The starting design is a nanobody modelled against a bacterial HNH nuclease domain-containing protein.

Target: MRRLLPAEHKRAFKLAAMRDCSRRCVYCGSPLEYARATLDHVHPLAKGGTHSPGNVVSACPPCNRLKADMLPAEFFLRHPWAGSNFILYARAVHRALKRQARRAVSLAYAGARAA

Starting nanobody: QVQLVESGGGLVQAGGSLRLSCAASGSDDEIVVTGWYRQAPGKQRELVAAIPSSGGRYYADSVKGRFTLSRDNAKNTVYLQMNSLKPEDTAVYYCNVLPRPEYWGQGTQVTVSS

Structure prediction before any mutation:
Amino acid sequence: MRRLLPAEHKRAFKLAAMRDCSRRCVYCGSPLEYARATLDHVHPLAKGGTHSPGNVVSACPPCNRLKADMLPAEFFLRHPWAGSNFILYARAVHRALKRQARRAVSLAYAGARAA
Amino acid sequence: QVQLVESGGGLVQAGGSLRLSCAASGSDDEIVVTGWYRQAPGKQRELVAAIPSSGGRYYADSVKGRFTLSRDNAKNTVYLQMNSLKPEDTAVYYCNVLPRPEYWGQGTQVTVSS
């Protein structure tokens, strides 16, 4: 097996993340071209997240900016539409992140119903 | 820069219907999510419904089955059809769009009398 150059590793990692997210923004569902796609650390690096396939998804620039460095539970509570799409499109992420998304979406809608 | 105009609010008796419109203009970016929010007096603004670029439409449980989103891409307008209105639906309704989440329109007042 030939060792990949650093640029080849970066490109291969991004292509794999996009494939695992159906070449879409996992939050709004928009189709993504390679050049437009951004990688989002679902649990942010600044808050202890890792740069690993289980924590990385493809997102469009607007959704990436909206999320910023929010923890996933907070982000999906504020934007349950993104949580629902994340559950649908993010195929390779850690199971714990999908559980967090399901819980946050349920809480967001349960709060409105309790009123 | 983007301008959002909400319209279609008004006074209606319980059980009645209204259709709200969110017209976006002045934006040169593709709108990837449109959300409807409401704010009743003394309460925080809450998400009511959202229509992302793809995936399903999203409704708060308190409005599910009564409110319906639709989109007219030719007019760059999103509609919120509100049926079976209840006094609890009384609020100012706002639309908001991504990629410009910081922009809010003036809102449209919905008042549902018992």

Numbering runs sequentially along each chain, without an antibody scheme. The binder's CDR2 lies along the target's Cys28–Ser30 loop and reaches the helix bearing Trp81 and Asn85. CDR1 touches target Cys28 and Trp81, while CDR3 rests against target Pro62, Cys63 and Leu66.

All structures and outcomes here are computed, not measured. Each step swaps binder residues in the working design, the best so far, and is judged against it.

## Step 1: Val32 and Pro101

Q: Val32 touches target Cys28, and Pro101 touches target Leu66. Is Val32 to Ala with Pro101 to Asp predicted to bind worse than the working design?

A: Yes. Ala32 meets target Pro62 and Cys63 instead, Asp101 finds no steady partner, and CDR2 loses hydrogen bonds. Reduced nonpolar contact may be the cause.

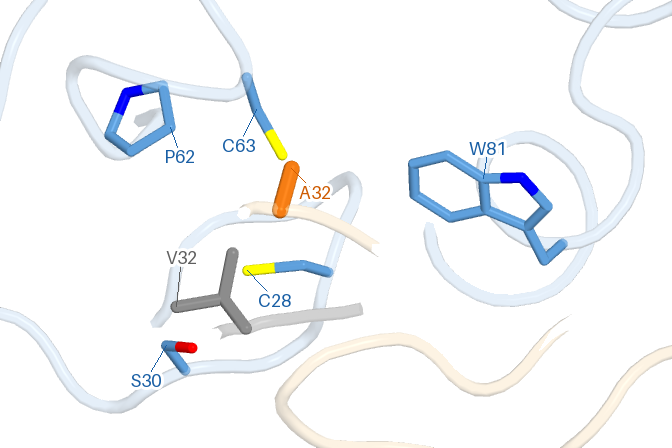
Val32 to Ala near target Cys28, Pro62 and Cys63, with the old side chain gray, the new orange and target residues blue. These views use one predicted model apiece and draw its polar contacts as dashes; the discussion ignores those that don't recur across predictions.

## Step 2: Glu30 and Arg100

Q: Glu30 has no steady contact, and Arg100 sits near the like-charged target Arg65. After Glu30 to Gly and Arg100 to Glu, is predicted binding preserved, improved or reduced?

A: Reduced. Gly30 grazes target Pro62, and Glu100 forms no salt bridge. Binder Ser53 and Leu98 lose contacts, perhaps outweighing any relief from repulsion.

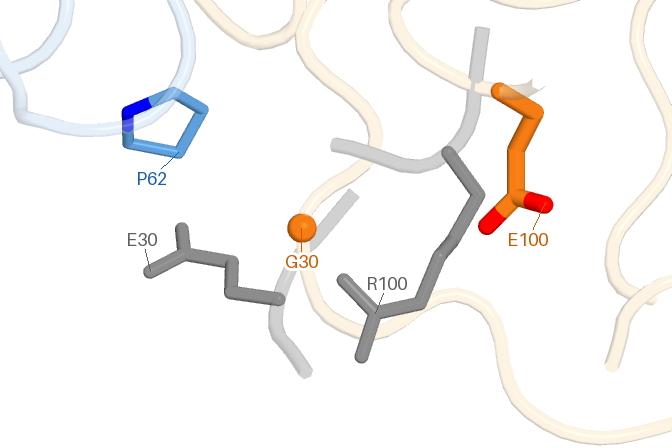
Arg100 to Glu and Glu30 to Gly, with target Pro62.

## Step 3: Ser53 and Pro99

Q: Ser53 hydrogen-bonds to target Cys28 and Ser30, and Pro99 touches target Pro62. What would you expect from Ser53 to Ala with Pro99 to Leu?

A: A large predicted decline, with no reliable placement on the target. Losing either serine's hydroxyl or proline's rigidity could explain it.

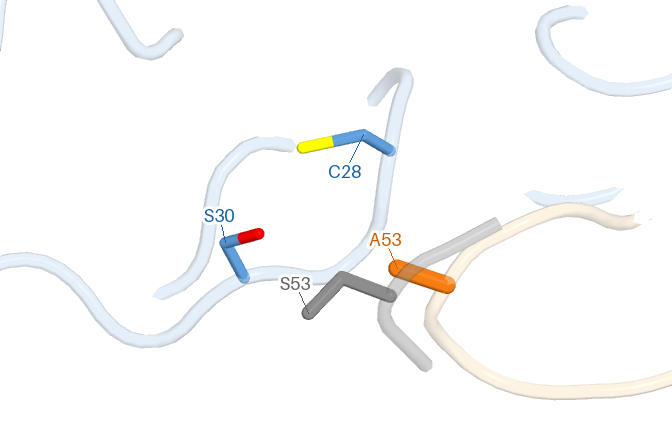
Ser53 to Ala beside target Cys28 and Ser30.

## Step 4: Asp28 and Val33

Q: Asp28 has no steady contact, and Val33 leans on target Trp81. Is Asp28 to Ile with Val33 to Asn predicted to bind worse?

A: No, better, and this becomes the working design. Ile28 has no steady partner, and Asn33 still meets Trp81. Binder Glu30 gains a salt bridge to target Arg65 and, like Val32, reaches target Pro62, although Ser53 and Leu98 lose contacts. CDR1 may sit more favorably, but neither swap can be credited alone.

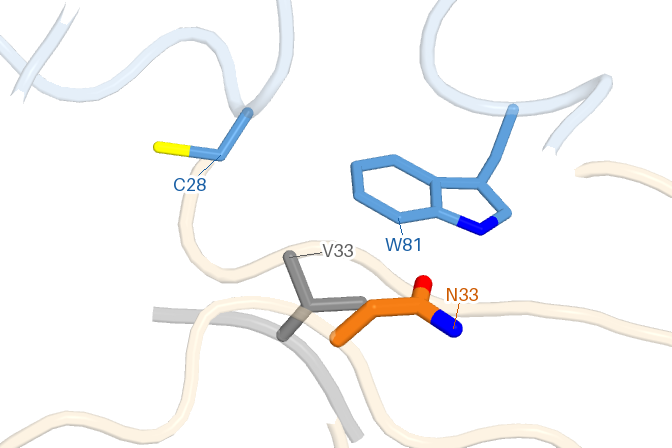
Val33 to Asn near target Cys28 and Trp81.

## Step 5: Val32 and Ser53

Q: Val32 now touches target Cys28, Pro62 and Cys63, and Ser53 hydrogen-bonds to target Ser30. How does predicted binding respond to Val32 to Ala with Ser53 to Ala?

A: It falls sharply, leaving the pose uncertain. Trimming both probably sacrifices nonpolar contact and a hydrogen bond.

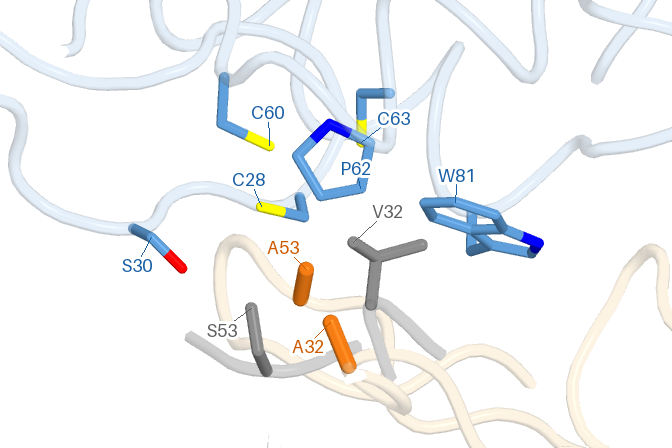
Val32 to Ala and Ser53 to Ala, overlaid on the earlier pose near target Cys28, Ser30 and Pro62.

## Step 6: Pro99 and Arg100

Q: Pro99 rests against target Pro62 and Leu66, while Arg100 has no steady partner. What would you anticipate from Pro99 to Leu with Arg100 to Glu?

A: A steep predicted decline, without a dependable pose. Proline's ring may shape CDR3, though the charge reversal could also matter.

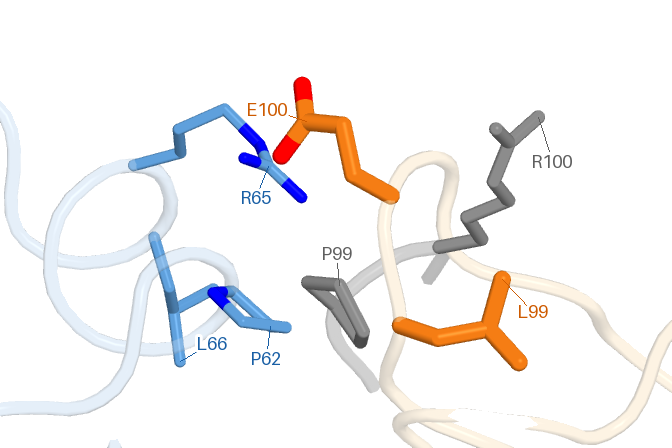
Pro99 to Leu and Arg100 to Glu, with target Pro62, Arg65 and Leu66.

## Step 7: Ser54 and Leu98

Q: Ser54 hydrogen-bonds to the target's Cys28 backbone and touches Gly29. Leu98 contacts target Leu66, His79 and Trp81. Is Ser54 to Tyr with Leu98 to Phe predicted to bind worse?

A: Yes, far worse, and no clear pose emerges. Either aromatic ring may be too bulky for its site.

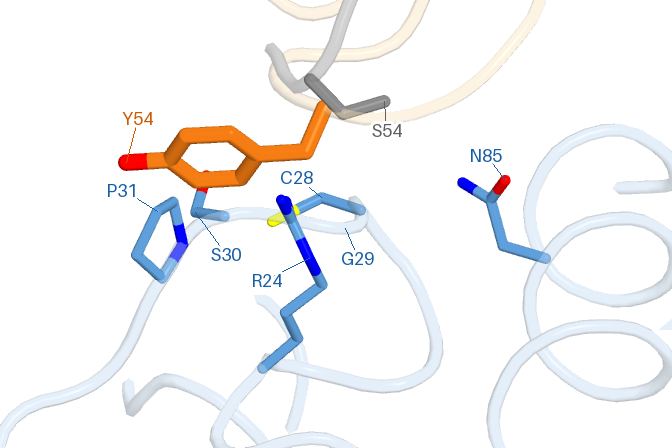
Ser54 to Tyr, overlaid on the earlier pose near target Cys28, Gly29 and Asn85.

## Step 8: Ser54 and Leu98

Q: With those same contacts at stake, do Ser54 to Asn and Leu98 to Gly preserve, improve or reduce predicted binding?

A: They reduce it greatly, and the placement is unreliable. Asparagine is polar but larger than serine, so it may fit poorly, while glycine removes leucine's hydrophobic surface.

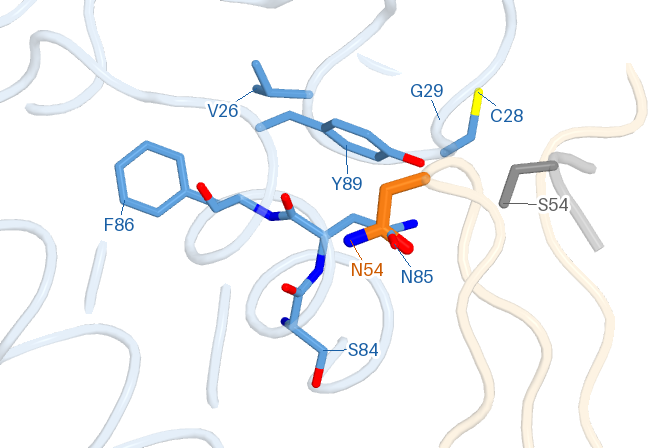
Ser54 to Asn, overlaid on the earlier pose near target Cys28, Gly29 and Asn85.

## Step 9: Ala50 and Tyr59

Q: Ala50 sits against target Trp81, and Tyr59 brushes target Tyr109. What would you expect from Ala50 to Leu with Tyr59 to Phe?

A: A large predicted decline, with no settled pose. Leucine may crowd Trp81, though the lost tyrosine hydroxyl could contribute.

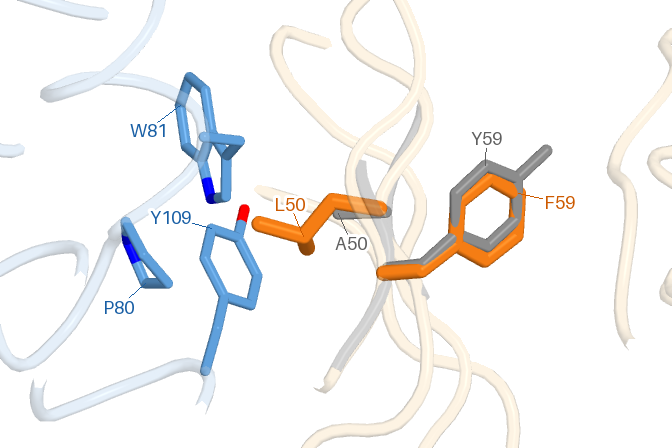
Ala50 to Leu and Tyr59 to Phe, overlaid on the earlier pose near target Trp81 and Tyr109.

## Step 10: Ser54 and Leu98

Q: Ser54 holds the target's Cys28 backbone, and Leu98 adjoins target Trp81. Is Ser54 to Leu with Leu98 to Phe predicted to bind worse?

A: Yes, much worse, with no trustworthy pose. Every Ser54 replacement so far is larger, suggesting limited room, but each accompanies a Leu98 swap.

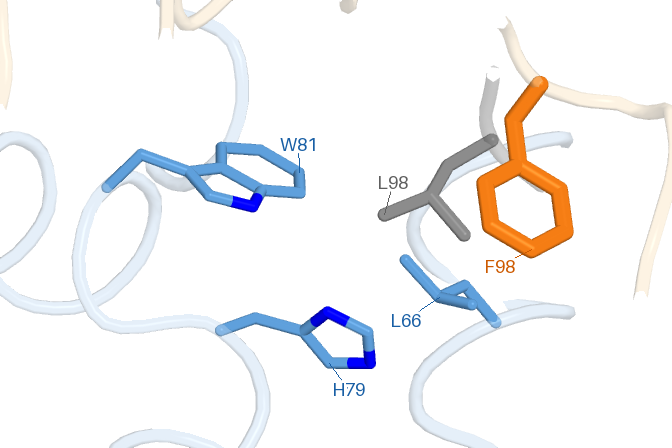
Leu98 to Phe, overlaid on the earlier pose near target Leu66, His79 and Trp81.

## Step 11: Ala50 and Pro99

Q: Ala50 touches target Trp81, and Pro99 touches target Pro62 and Leu66. After Ala50 to Trp and Pro99 to Tyr, is predicted binding preserved, improved or reduced?

A: Greatly reduced, with the pose in doubt. Both swaps put big rings where compact residues sat, so crowding is plausible.

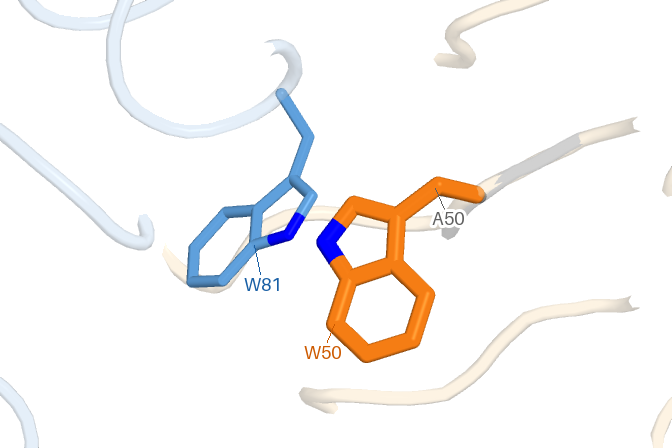
Ala50 to Trp, overlaid on the earlier pose beside target Trp81.

## Step 12: Leu98 and Pro99

Q: Together these residues cover target Pro62, Leu66, His79 and Trp81. What would you anticipate from Leu98 to Asn with Pro99 to Arg?

A: A severe predicted decline, with no convincing placement. Polar and charged side chains probably suit this largely nonpolar patch poorly.

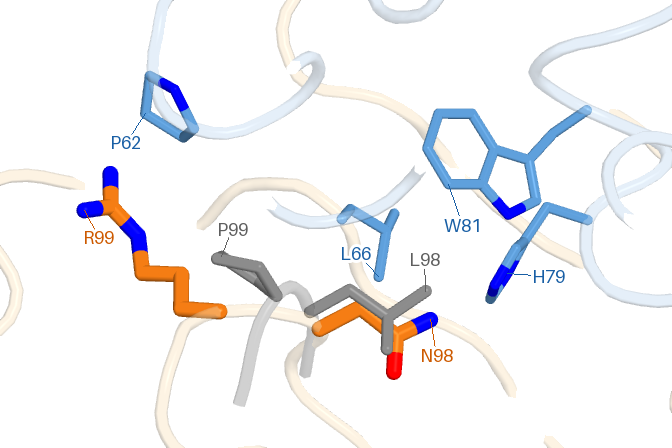
Pro99 to Arg and Leu98 to Asn, overlaid on the earlier pose near target Pro62, Leu66 and Trp81.

## Step 13: Val32

Q: Val32 nestles against target Cys28, Pro62 and Cys63. Is Val32 to Ala alone predicted to bind worse?

A: Yes, far worse, and the pose becomes uncertain. Valine's two methyl groups probably fill space that alanine cannot. This swap alone could account for step 5.

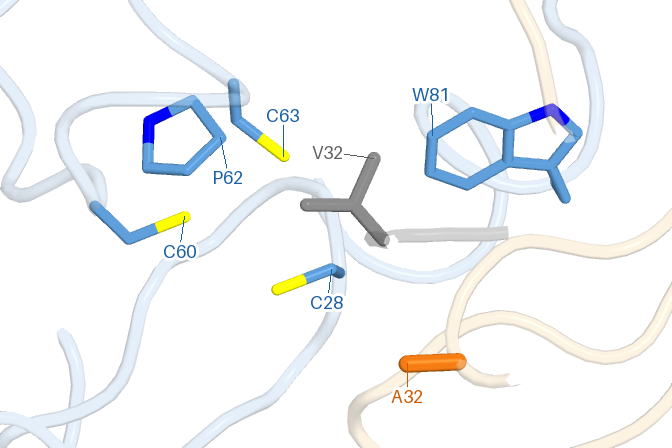
Val32 to Ala, overlaid on the earlier pose near target Cys28, Pro62 and Cys63.

## Step 14: Glu30 and Tyr59

Q: Glu30 touches target Pro62 and pairs with target Arg65, while Tyr59 grazes target Tyr109. How does predicted binding respond to Glu30 to Tyr with Tyr59 to Met?

A: It drops steeply, without a reliable pose. Uncharged tyrosine cannot keep the salt bridge, a plausible cause, though Met59 may share responsibility.

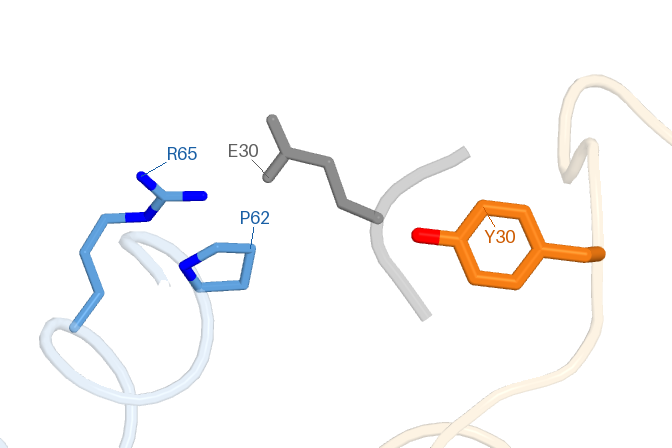
Glu30 to Tyr, overlaid on the earlier pose near target Pro62 and Arg65.

## Step 15: Gly56

Q: Gly56 has no steady target contact. What would you expect from Gly56 to Asn?

A: A predicted improvement, carried forward as the working design. Asn56 hydrogen-bonds to target Asn85, although binder Leu98 loses touch with target Leu66. The added amide probably helps by supplying a polar partner where glycine offered no side chain.

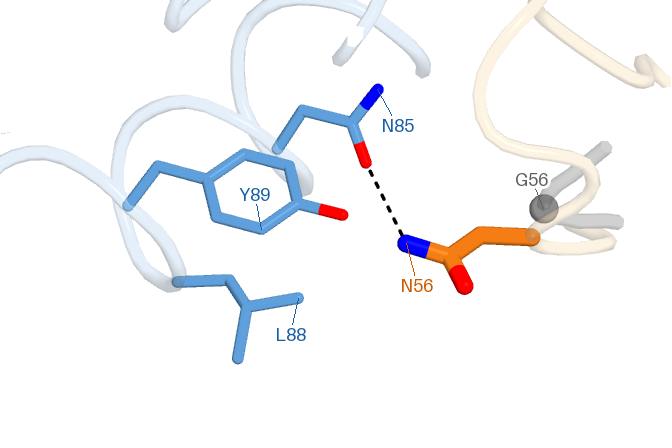
Gly56 to Asn near target Asn85, Leu88 and Tyr89.

## Step 16: Glu30 and Pro99

Q: Both touch target Pro62, and Glu30 pairs with target Arg65. Is Glu30 to Gly with Pro99 to Leu predicted to bind worse?

A: Yes, far worse. Leu99 touches target Pro62 and Cys63, but Gly30 has no steady contact, and binder Arg100 approaches Arg65. Trading a salt bridge for repulsion likely hurts.

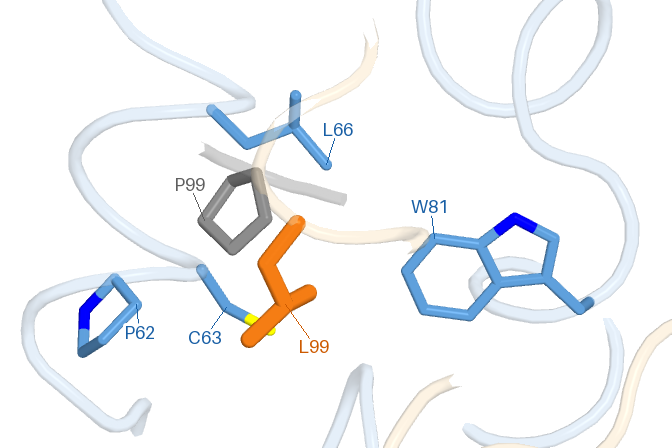
Pro99 to Leu near target Pro62, Cys63 and Leu66.

## Step 17: Val32

Q: Val32 still contacts target Cys28, Pro62 and Cys63. Does Val32 to Met preserve, improve or reduce predicted binding?

A: It reduces it greatly, leaving no dependable pose. Since both shorter and longer side chains fare poorly, this site seems to need valine's size and branched shape.

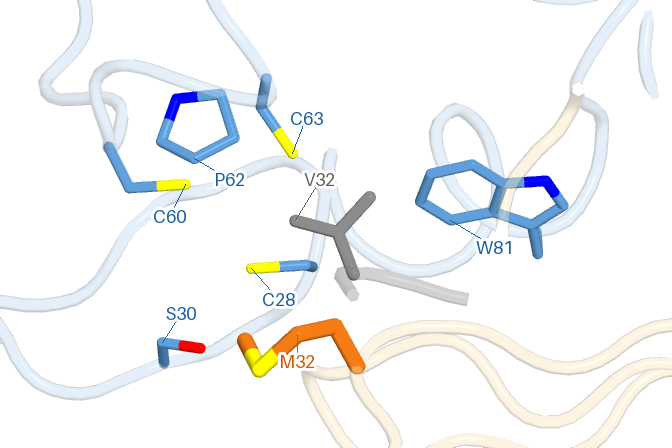
Val32 to Met, overlaid on the earlier pose near target Cys28, Pro62 and Cys63.

## Step 18: Glu30 and Asn33

Q: Glu30 contacts target Pro62 and Arg65, and Asn33 meets target Trp81. What would you anticipate from Glu30 to Asn with Asn33 to Val?

A: A large predicted decline. Val33 still meets Trp81, but Asn30 has no steady partner. The pose shifts, and CDR2 gains other hydrogen bonds while losing the one from Asn56 to target Asn85. The missing charge may matter, though neither swap is isolated.

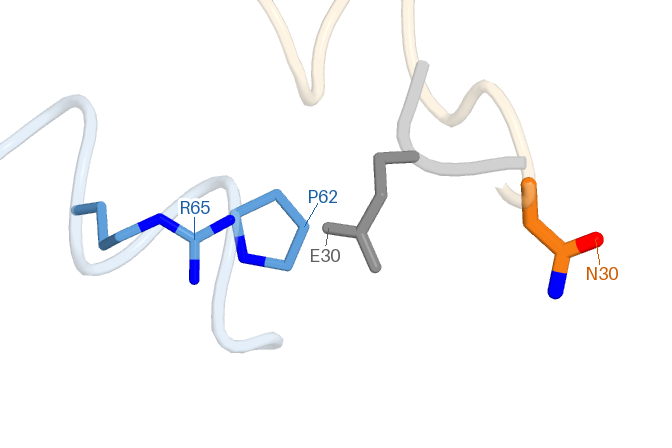
Glu30 to Asn near target Pro62 and Arg65.

## Step 19: Asn33

Q: Asn33 lies against target Trp81. Is Asn33 to Met predicted to bind worse?

A: Yes, far worse. Met33 keeps that contact, while binder Tyr58 no longer rests against target Asn85. These small changes do not explain so large a drop.

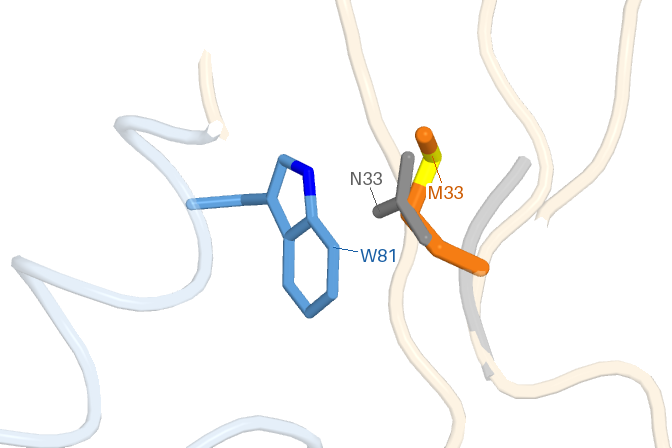
Asn33 to Met beside target Trp81.

## What this target wants

The best design comes from step 15 and carries Asp28 to Ile, Val33 to Asn and Gly56 to Asn. It is predicted to bind far better than the start, with a confidently modelled interface.

Final nanobody: QVQLVESGGGLVQAGGSLRLSCAASGSIDEIVNTGWYRQAPGKQRELVAAIPSSGNRYYADSVKGRFTLSRDNAKNTVYLQMNSLKPEDTAVYYCNVLPRPEYWGQGTQVTVSS

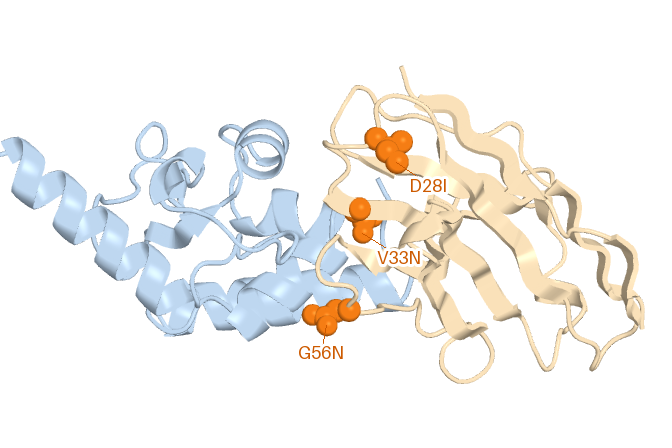
The final complex, with the target pale blue, the binder pale orange and side chains that differ from the start as orange spheres.

The predictions favor a close fit over added bulk. Single swaps give the clearest support for binder Val32 against target Cys28, Pro62 and Cys63, Asn33 rather than methionine beside target Trp81, and Asn56 hydrogen-bonding to target Asn85.

Paired swaps suggest, less firmly, keeping acidic Glu30 opposite target Arg65, small Ala50 and hydrophobic Leu98 against target Trp81, rigid Pro99 against target Pro62, and small, polar Ser53 and Ser54 along the target's Cys28 loop. Binder Leu47, Pro52, Tyr58 and Asp61 also carry contacts but remain untested.

The predictions argue against resizing Val32, removing Glu30's charge, enlarging Ala50 or Ser54, and replacing Leu98 or Pro99.